Substitutions in a minibinder against BrxF and their predicted effects

The target is BrxF, the P-loop-containing protein of the BREX-3 system, from Bacillaceae.

Target sequence: MEDTLLYKIESELKSIHMRRHQLLFVVSESFNRDISFIAKQIGIPNINLNYELSKVLKNIPAKKRHRNVSNSLKQIVREKNSTILVIDHIEILYDPQLQQDPVALLEDISRNYTLIVSWSGKTNGENLVYADQDHVEYYKRDKTDGVILSQ

Starting binder sequence: NDLLEEFLEKIAEDFGVDESEDLKEIKAELKDFDFIFKNPKYVAILFAMLKKEYNRAKAAFGGKEPTIEEIIELLQNALARFAFRKDEIDEELQ

Predicted complex (target, then binder):
């Protein structure tokens, strides 16, 4: 199982640097213990974004946090000193407090960094969806320039 | 810090984390959240959030004990949730 996902990731990584957005979404129904393991196997730094972003934003009043998300994320990424990263646990980006478009934000960063992103929501092969339509954190992106790997 | 050490003792006792290396790893995750460990009510709330998630994770895996890596992940998510809800938590403590 992990060998199959690892193979697919490695295959996509061979050409991803040629893309304008070096972005790979891994979509799985199981919560992505597999992606953490794979990051370790291939020696790629792993970011728990819920954790890393909250460490920065906790010092900023809630009403002002939305202004700081992009720059904070860029700094977190830069401080890993790698041009390729696994980003896990991105659910903080759906919080209405932050007023972010998660896929657009990740696309922006992926111009300069290769990002392997664990997506905890769903896909039809082209879209990325998080939560049910009635949920306050509902998010849908119809298309992305990122590559989507689903199981 | 007495509250931090009490928290680590509860983790060792309730989650079966016996190895000093594992507790040291957990302690490192708490470094940027010192404000929690200056308030015993915050520590109690954080531990309750973590224990709830630990029990949920254990039940989801048929009673199999979470690994140290899984416990650290649960802790990271609990810390994130606490930080984002701090104003709500303070309001409830009033």
């Amino acid at each position: 199982m992990e060998d199959t996902l690892l193979y697919k990731i490695e295959s996509e990584l061979k050409s991803i640097h040629m893309r304008r957005h070096q972005l790979l979404f891994v979509v799985s129904e199981s919560f992505n213990r597999d992606i953490s393991f794979i990051a370790k196997q291939i020696g790629i730094p792993n970011i728990n974004l819920n954790y890393e972003l909250s460490k920065v934003l906790k010092n900023i009043p809630a009403k002002k946090r939305h202004r700081n998300v992009s720059n904070s994320l860029k700094q977190i990424v830069r401080e890993k000193n790698s041009t390729i990263l696994v980003i896990d646990h991105i659910e903080i980006l759906y919080d209405p407090q932050l007023q972010q478009d998660p896929v657009a934000l990740l696309e922006d960063i992926s111009r300069n960094y290769t990002l392997i992103v664990s997506w905890s929501g769903k896909t039809n092969g082209e879209n990325l969806v998080y939560a049910d339509q009635d949920h306050v954190e509902y998010y849908k992106r119809d298309k992305t320039d990122g590559v989507i790997l689903s199981q | 810090n007495d509250l931090l050490e009490e928290f680590l003792e509860k983790i060792a006792e309730d989650f079966g984390v016996d190895e000093s290396e594992d507790l040291k790893e957990i302690k490192a995750e708490l470094k940027d959240f010192d404000f929690i460990f200056k308030n015993p009510k915050y520590v109690a709330i954080l531990f309750a959030m973590l224990k709830k998630e630990y029990n949920r994770a254990k039940a989801a895996f048929g009673g199999k004990e979470p690994t140290i890596e899984e416990i650290i992940e649960l802790l990271q998510n609990a810390l994130a949730r606490f930080a984002f809800r701090k104003d709500e938590i303070d309001e409830e403590l009033q």

Everything below, structures and outcomes alike, comes from computer models; no effect described here has been tested at the bench.

The first candidate changes the starting design, which serves as the reference, at two places: phenylalanine 33 to lysine and alanine 80 to lysine. It scores below the reference. In the reference, Phe33 on the binder's second helix lies against the target's Tyr51, Lys55 and Lys58, while Ala80 on the fourth helix rests on the target's Asn50. The model of the variant does not settle on a dependable arrangement, so its new contacts cannot be read. A likely problem is charge, since Lys33 would put a positive group beside two target lysines.

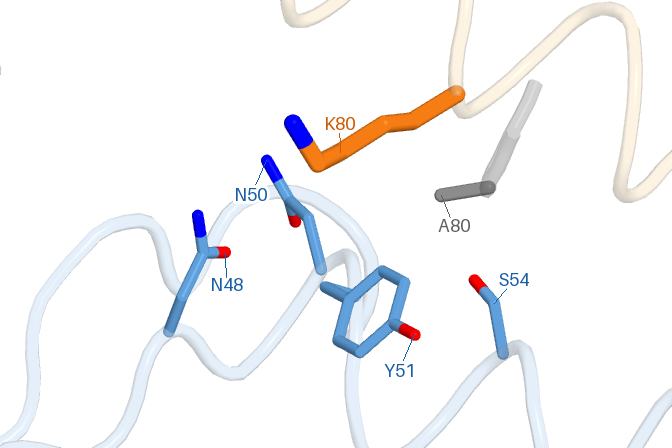
Close-up of alanine 80 to lysine, with the old side chain in gray, the new one in orange and the target's Asn48, Asn50, Tyr51 and Ser54 in blue. Throughout, dashed lines are the polar contacts of just the one model drawn; the text goes by what most predictions agree on, which may be fewer bonds.

The next candidate combines phenylalanine 61 to tyrosine with phenylalanine 84 to glutamate. Its predicted affinity falls. Phe61, in a loop, packs against the target's Arg33. Phe84, toward the end of helix 4, covers a largely greasy patch made by the target's Leu57, Ile92, Asp95, Gln97 and Leu98. Again the variant's pose is too uncertain to interpret. Glutamate probably suits that patch poorly, being charged where the surroundings are mostly nonpolar and one neighbor, Asp95, is itself acidic.

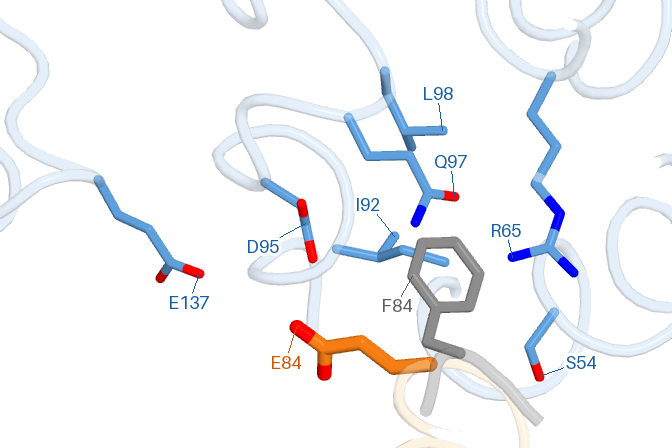
Close-up of phenylalanine 84 to glutamate, laid onto the earlier design's pose, near the target's Ser54, Arg65, Ile92, Asp95, Gln97 and Leu98.

A third candidate carries glutamine 76 to phenylalanine and alanine 80 to glycine, one turn apart on helix 4. It comes out far ahead in the prediction and becomes the new reference. Gln76 had hydrogen-bonded to the target's Asn48 and packed on Tyr51; Phe76 gives up the hydrogen bond and keeps the packing. Gly80 loses alanine's contact with Asn50, but its backbone now hydrogen-bonds to the target's Ser54. Nearby, the binder's Glu29 gains a salt bridge with Lys55. An aromatic ring against Tyr51 and extra room at position 80 may both contribute, but this candidate cannot separate them.

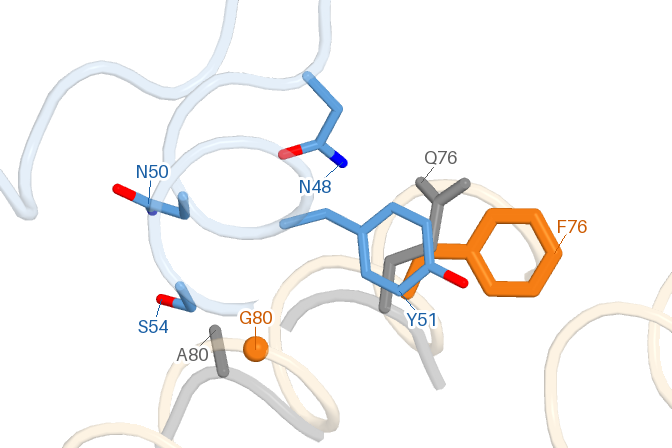
Close-up of glutamine 76 to phenylalanine and alanine 80 to glycine, with the target's Asn48, Asn50, Tyr51 and Ser54.

With Phe76 and Gly80 in place, the following candidate tries glutamate 29 to tyrosine and glutamate 70 to tyrosine. It scores far below the reference. On helix 2, Glu29 hydrogen-bonds to and packs on the target's Tyr51 and forms a salt bridge with Lys55; Tyr29 retains only the packing. On helix 4, Glu70 pairs with the target's Arg33, whereas Tyr70 leans on Asp34 and His89 instead. The simplest inference is that both substitutions remove a negative charge that had a positive partner on the target.

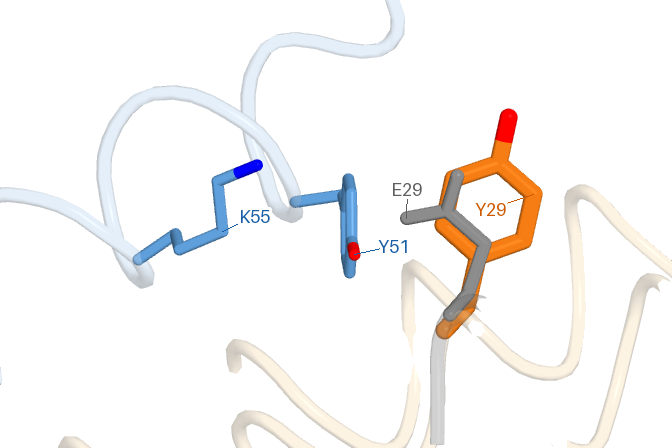
Close-up of glutamate 29 to tyrosine, with the target's Tyr51 and Lys55.

Phenylalanine 61 to valine and phenylalanine 84 to tryptophan come next, and this pair falls behind in the prediction. Phe61 reaches the target's Glu29, Ser30 and Arg33; the smaller Val61 touches only Arg33. Trp84 still covers most of its patch and adds a hydrogen bond to Asp95, yet it loses contact with Gln97 and the backbone hydrogen bond to Arg65. The binder's Arg85 also drops its salt bridge with Asp95. Tryptophan may simply be too bulky to settle here as phenylalanine does.

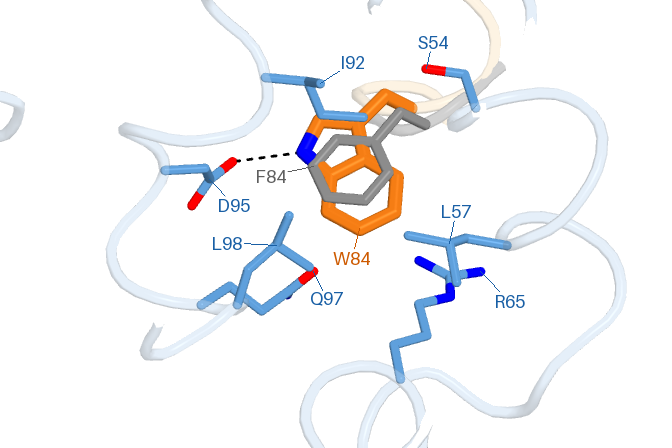
Close-up of phenylalanine 84 to tryptophan, with the target's Ser54, Leu57, Arg65, Ile92, Asp95, Gln97 and Leu98.

Another candidate pairs phenylalanine 61 to leucine with glutamate 69 to isoleucine. The reference scores above it. Leu61 keeps the contact with the target's Arg33 but not those with Glu29 and Ser30. Glu69, on helix 4, forms a salt bridge with the target's Lys40; Ile69 can only pack against that lysine. Losing the charge pair is a plausible part of the cost, though the change at position 61 could matter as well.

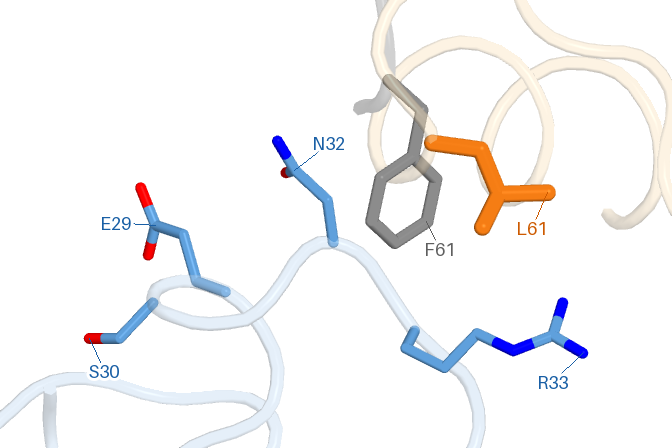
Close-up of phenylalanine 61 to leucine, with the target's Glu29, Ser30, Asn32 and Arg33.

Glutamate 69 to lysine and glutamate 70 to tyrosine, neighbors on helix 4, are then tried together. Predicted affinity falls once more. Lys69 now stands near the target's Lys40, positive facing positive, where a salt bridge had been. Tyr70 again exchanges the salt bridge with Arg33 for packing on Asp34 and His89. Both changes work against the basic character of this part of the target, which probably accounts for the drop.

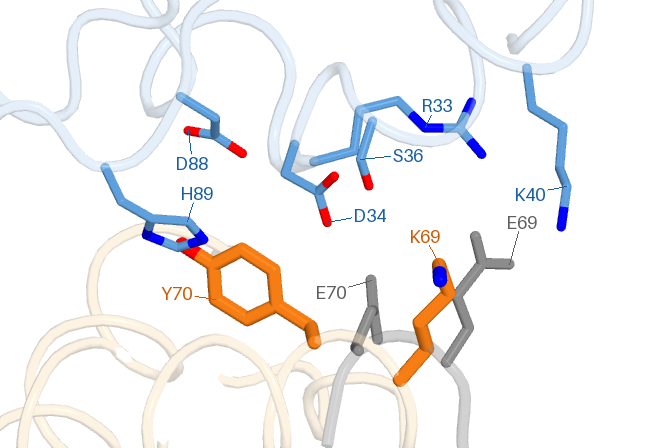
Close-up of glutamate 69 to lysine and glutamate 70 to tyrosine, with the target's Arg33, Asp34, Ser36, Lys40, Asp88 and His89.

A single substitution follows, phenylalanine 76 to methionine. It comes out behind the reference, and here the effect belongs to position 76 alone. Met76 still packs on the target's Tyr51, so the direct contact survives in name. Around it, however, the binder's Glu29 loses its packing on Tyr51 and its salt bridge with Lys55, and Asn77 no longer packs on Asn50. A flexible, non-aromatic chain may hold against the tyrosine less firmly than a ring does.

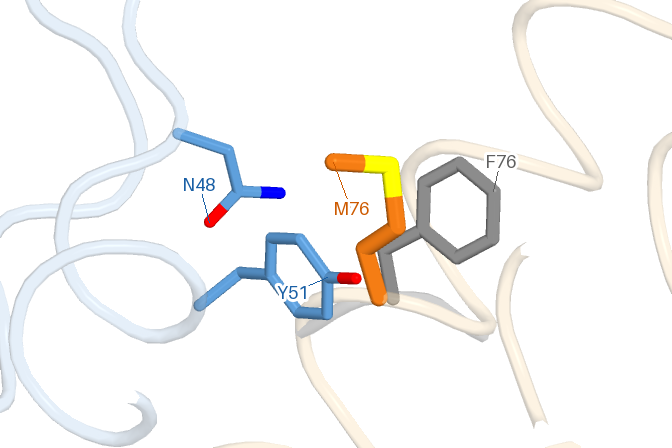
Close-up of phenylalanine 76 to methionine, with the target's Asn48 and Tyr51.

Two more helix 4 positions are changed next: glutamate 73 to leucine and alanine 83 to glutamine. This candidate scores far below the reference. Glu73 makes a backbone hydrogen bond to the target's Asn48 and packs on His89, although it also sits close to Asp88, a like charge. Ala83 packs on the target's Lys58. No reliable pose emerges for the variant. Leucine would be a greasy group among polar neighbors, which may hurt, but nothing here shows which substitution does the damage.

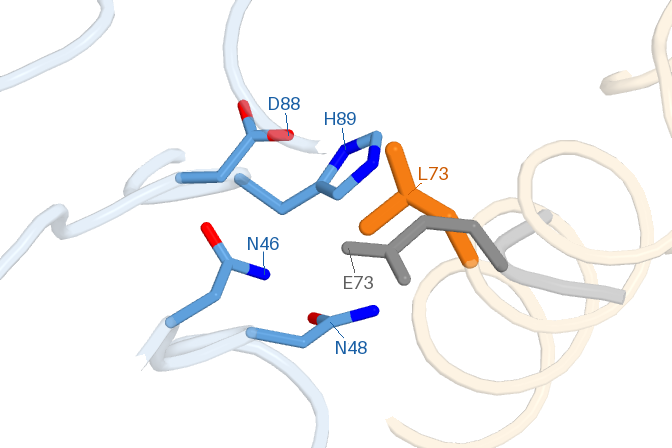
Close-up of glutamate 73 to leucine, laid onto the earlier design's pose, near the target's Asn46, Asn48, Asp88 and His89.

Methionine returns at position 76 in the next candidate, now joined by phenylalanine 61 to glutamine. The prediction places it far behind. Phe61 had packed on the target's Glu29, Ser30 and Arg33, and Phe76 on Tyr51, but the modelled variant is too unsure of its placement to show what replaces those contacts. Since methionine alone at position 76 already scores lower, part of the loss probably comes from there; swapping a large nonpolar ring for a polar chain at position 61 may add to it.

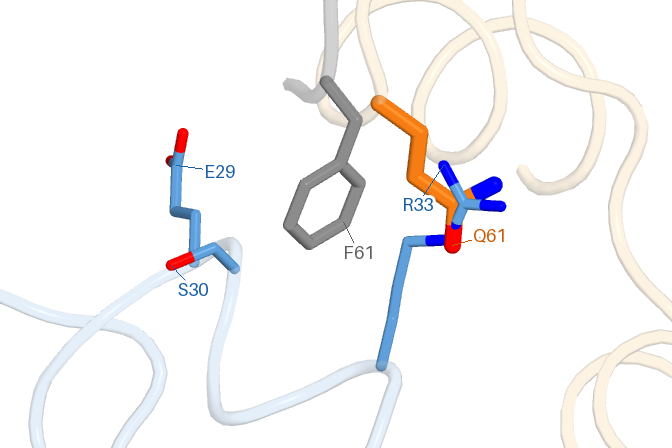
Close-up of phenylalanine 61 to glutamine, laid onto the earlier design's pose, near the target's Glu29, Ser30 and Arg33.

Asparagine 77 to serine, on its own, is the next substitution. It scores above the reference and is carried forward. Asn77, on helix 4 beside Phe76, hydrogen-bonds to and packs on the target's Asn50. Ser77 keeps the hydrogen bond and shifts its packing to His89, while the binder's Glu73 gives up its own packing on His89. A shorter polar side chain perhaps fits this close contact more easily without sacrificing the hydrogen bond.

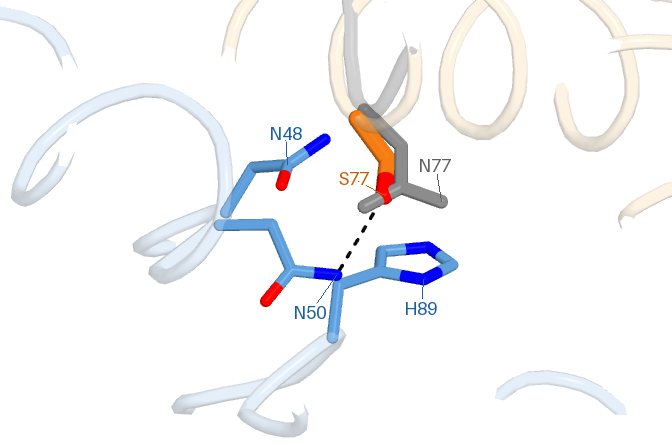
Close-up of asparagine 77 to serine, with the target's Asn48, Asn50 and His89.

The candidate after that joins arginine 56 to lysine with phenylalanine 84 to isoleucine. Its predicted affinity rises, and both changes enter the reference. Arg56, on helix 3, only grazes the target's Glu91 and Ser120, and Lys56 has no lasting contact at all. Ile84 packs on Ser54, Leu57, Arg65 and Ile92, letting go of Asp95, Gln97's side and Leu98, but its backbone hydrogen-bonds to both Arg65 and Gln97. Elsewhere, Ala57 and Lys64 gain backbone hydrogen bonds to the target's Arg33. A compact nonpolar side chain may suit the patch better than a ring, though the gain is shared with position 56.

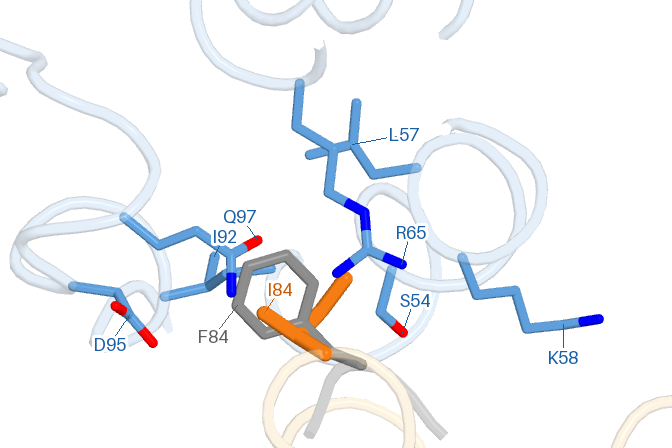
Close-up of phenylalanine 84 to isoleucine, with the target's Ser54, Leu57, Lys58, Arg65, Ile92, Asp95 and Gln97.

Phenylalanine 61 to leucine is tried again, this time with isoleucine 72 to serine on helix 4. The prediction sees practically no difference, and the reference stays. Leu61 packs on the target's Phe31 and Arg33 rather than Ser30 and Arg33; position 72 has no lasting target contact either way. Ala57, Glu70 and Leu74 now touch Phe31, but Glu29 loses its salt bridge with Lys55, and the backbone hydrogen bonds from Ala57 and Lys64 to Arg33 disappear. The gains and losses may roughly cancel.

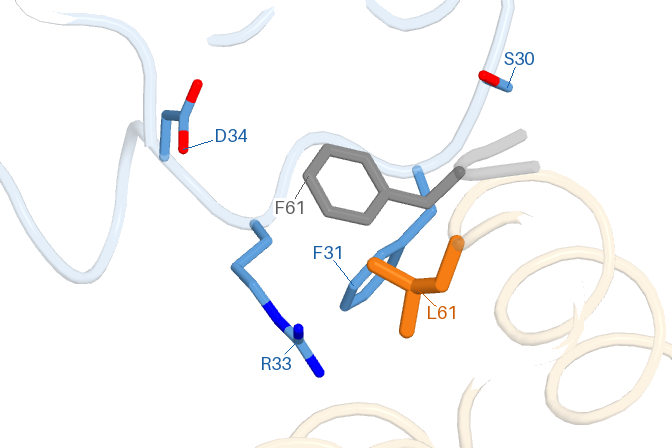
Close-up of phenylalanine 61 to leucine, with the target's Ser30, Phe31, Arg33 and Asp34.

Two small residues become serine in the following candidate: alanine 60 on helix 3 and glycine 80 on helix 4. It falls far behind the reference. Ala60 packs on the target's Glu29, a contact that Ser60 does not keep. Ser80 actually gains contacts, packing on Asn50 and hydrogen-bonding to its backbone, where Gly80 had only grazed the target. Those additions do not rescue the score. Even a small side chain at position 80 may crowd the helices, but the change at position 60 could share the blame.

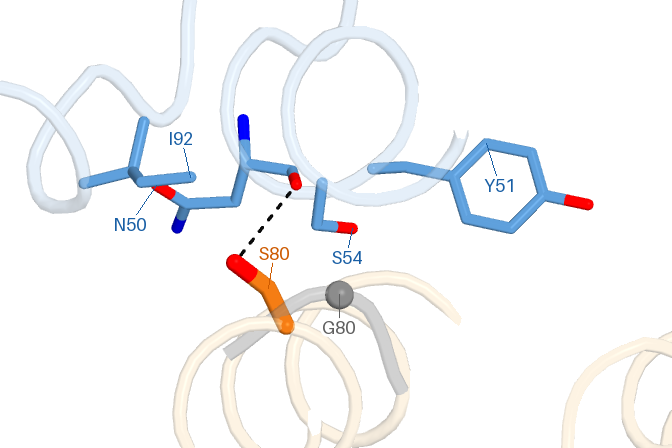
Close-up of glycine 80 to serine, with the target's Asn50, Tyr51, Ser54 and Ile92.

Next come alanine 57 to leucine and glutamate 69 to aspartate. Together they score level with the reference, which is kept. Ala57's backbone hydrogen bond to the target's Arg33 is gone, and Leu57 finds no steady contact in exchange. Asp69 preserves the salt bridge with Lys40, as expected of a side chain with the same charge, and that may help to explain why the pair does no predicted harm.

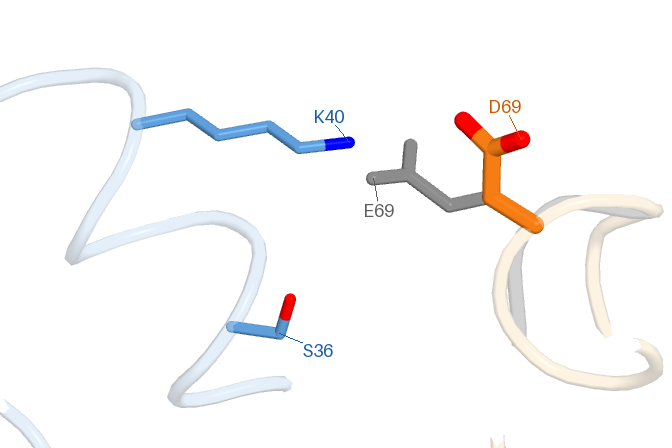
Close-up of glutamate 69 to aspartate, with the target's Ser36 and Lys40.

Phenylalanine 76 to leucine and arginine 85 to tyrosine form another helix 4 pair. This candidate comes out behind. Leu76 still packs on the target's Tyr51, but without an aromatic ring. Arg85 makes only marginal contact with Asp95, whereas Tyr85 packs on it and hydrogen-bonds to both Asp95 and Glu137. Despite that, the binder's Glu29 loses its salt bridge with Lys55. The loss of the ring at position 76 is the likelier culprit, given methionine's result there, but the pair does not prove it.

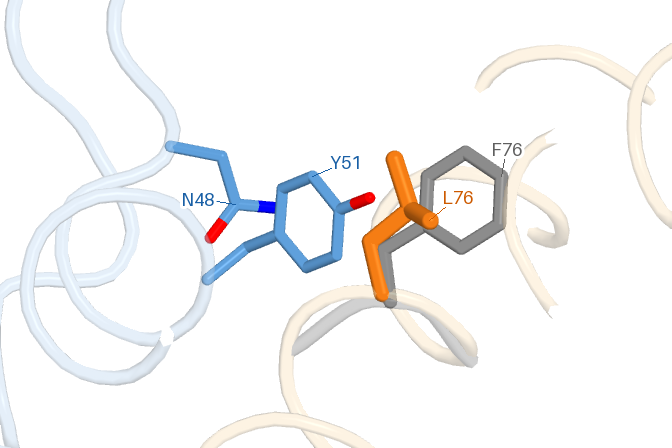
Close-up of phenylalanine 76 to leucine, with the target's Asn48 and Tyr51.

Arginine 85 to lysine is then tested alone. Predicted affinity is essentially unchanged, and the reference stands. Lys85 forms salt bridges with the target's Asp95 and Glu137, more than Arg85 manages. That these add nothing visible to the score is not explained by the contacts; both residues do carry the same positive charge into the same acidic corner.

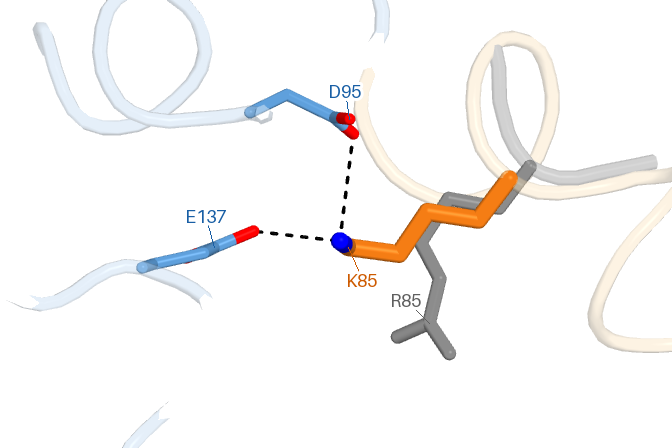
Close-up of arginine 85 to lysine, with the target's Asp95 and Glu137.

The overall best is therefore the reference that took on Lys56 and Ile84. It differs from the starting design by Lys56, Phe76, Ser77, Gly80 and Ile84, and it is predicted to be far better, with a confidently modelled interface.

Best binder sequence: NDLLEEFLEKIAEDFGVDESEDLKEIKAELKDFDFIFKNPKYVAILFAMLKKEYNKAKAAFGGKEPTIEEIIELLFSALGRFAIRKDEIDEELQ

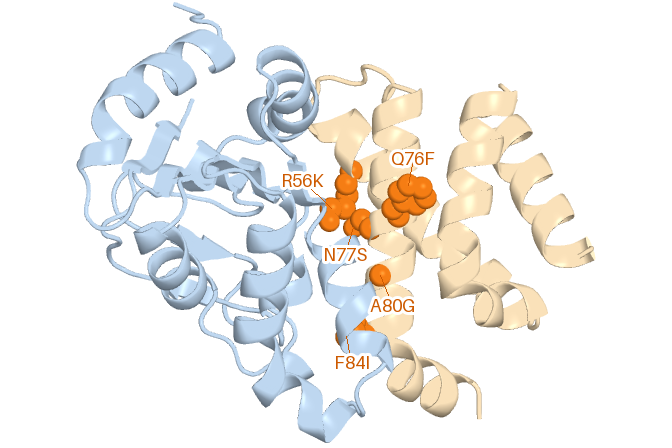
The whole final complex, with the target in pale blue, the binder in pale orange and the side chains that differ from the start as orange spheres.

Taken together, the predictions favor a binder whose fourth helix carries most of the interface, supported by helix 2 and the loop around position 61. Facing the target's Tyr51, position 76 wants an aromatic ring: methionine alone scores lower, and leucine does so in company. Position 77 favors a small polar residue that can hydrogen-bond to Asn50, and serine does better than asparagine there on its own. Position 80 seems to want no side chain at all, since glycine arrives with a large gain while lysine and serine accompany losses, though always alongside another change.

Over the patch around Leu57 and Ile92, position 84 favors a compact nonpolar side chain. Isoleucine comes with a gain; glutamate and tryptophan come with losses, again in pairs. Around the target's basic residues, negative charge is the safer choice: Glu29 near Lys55, Glu70 near Arg33, and glutamate or aspartate at 69 near Lys40. Tyrosine at 29 or 70, and isoleucine or lysine at 69, appear only in candidates that score lower. For the same reason, lysine at position 33, beside Lys55 and Lys58, is best avoided.

Phenylalanine remains the choice at position 61, where no replacement tried comes with a gain, although leucine once breaks even. At position 85, near Asp95 and Glu137, arginine and lysine look interchangeable. The broader lesson is that additional contacts do not guarantee a better prediction: what the models favor is a ring on Tyr51, room beside Asn50, and charges that oppose those of the target.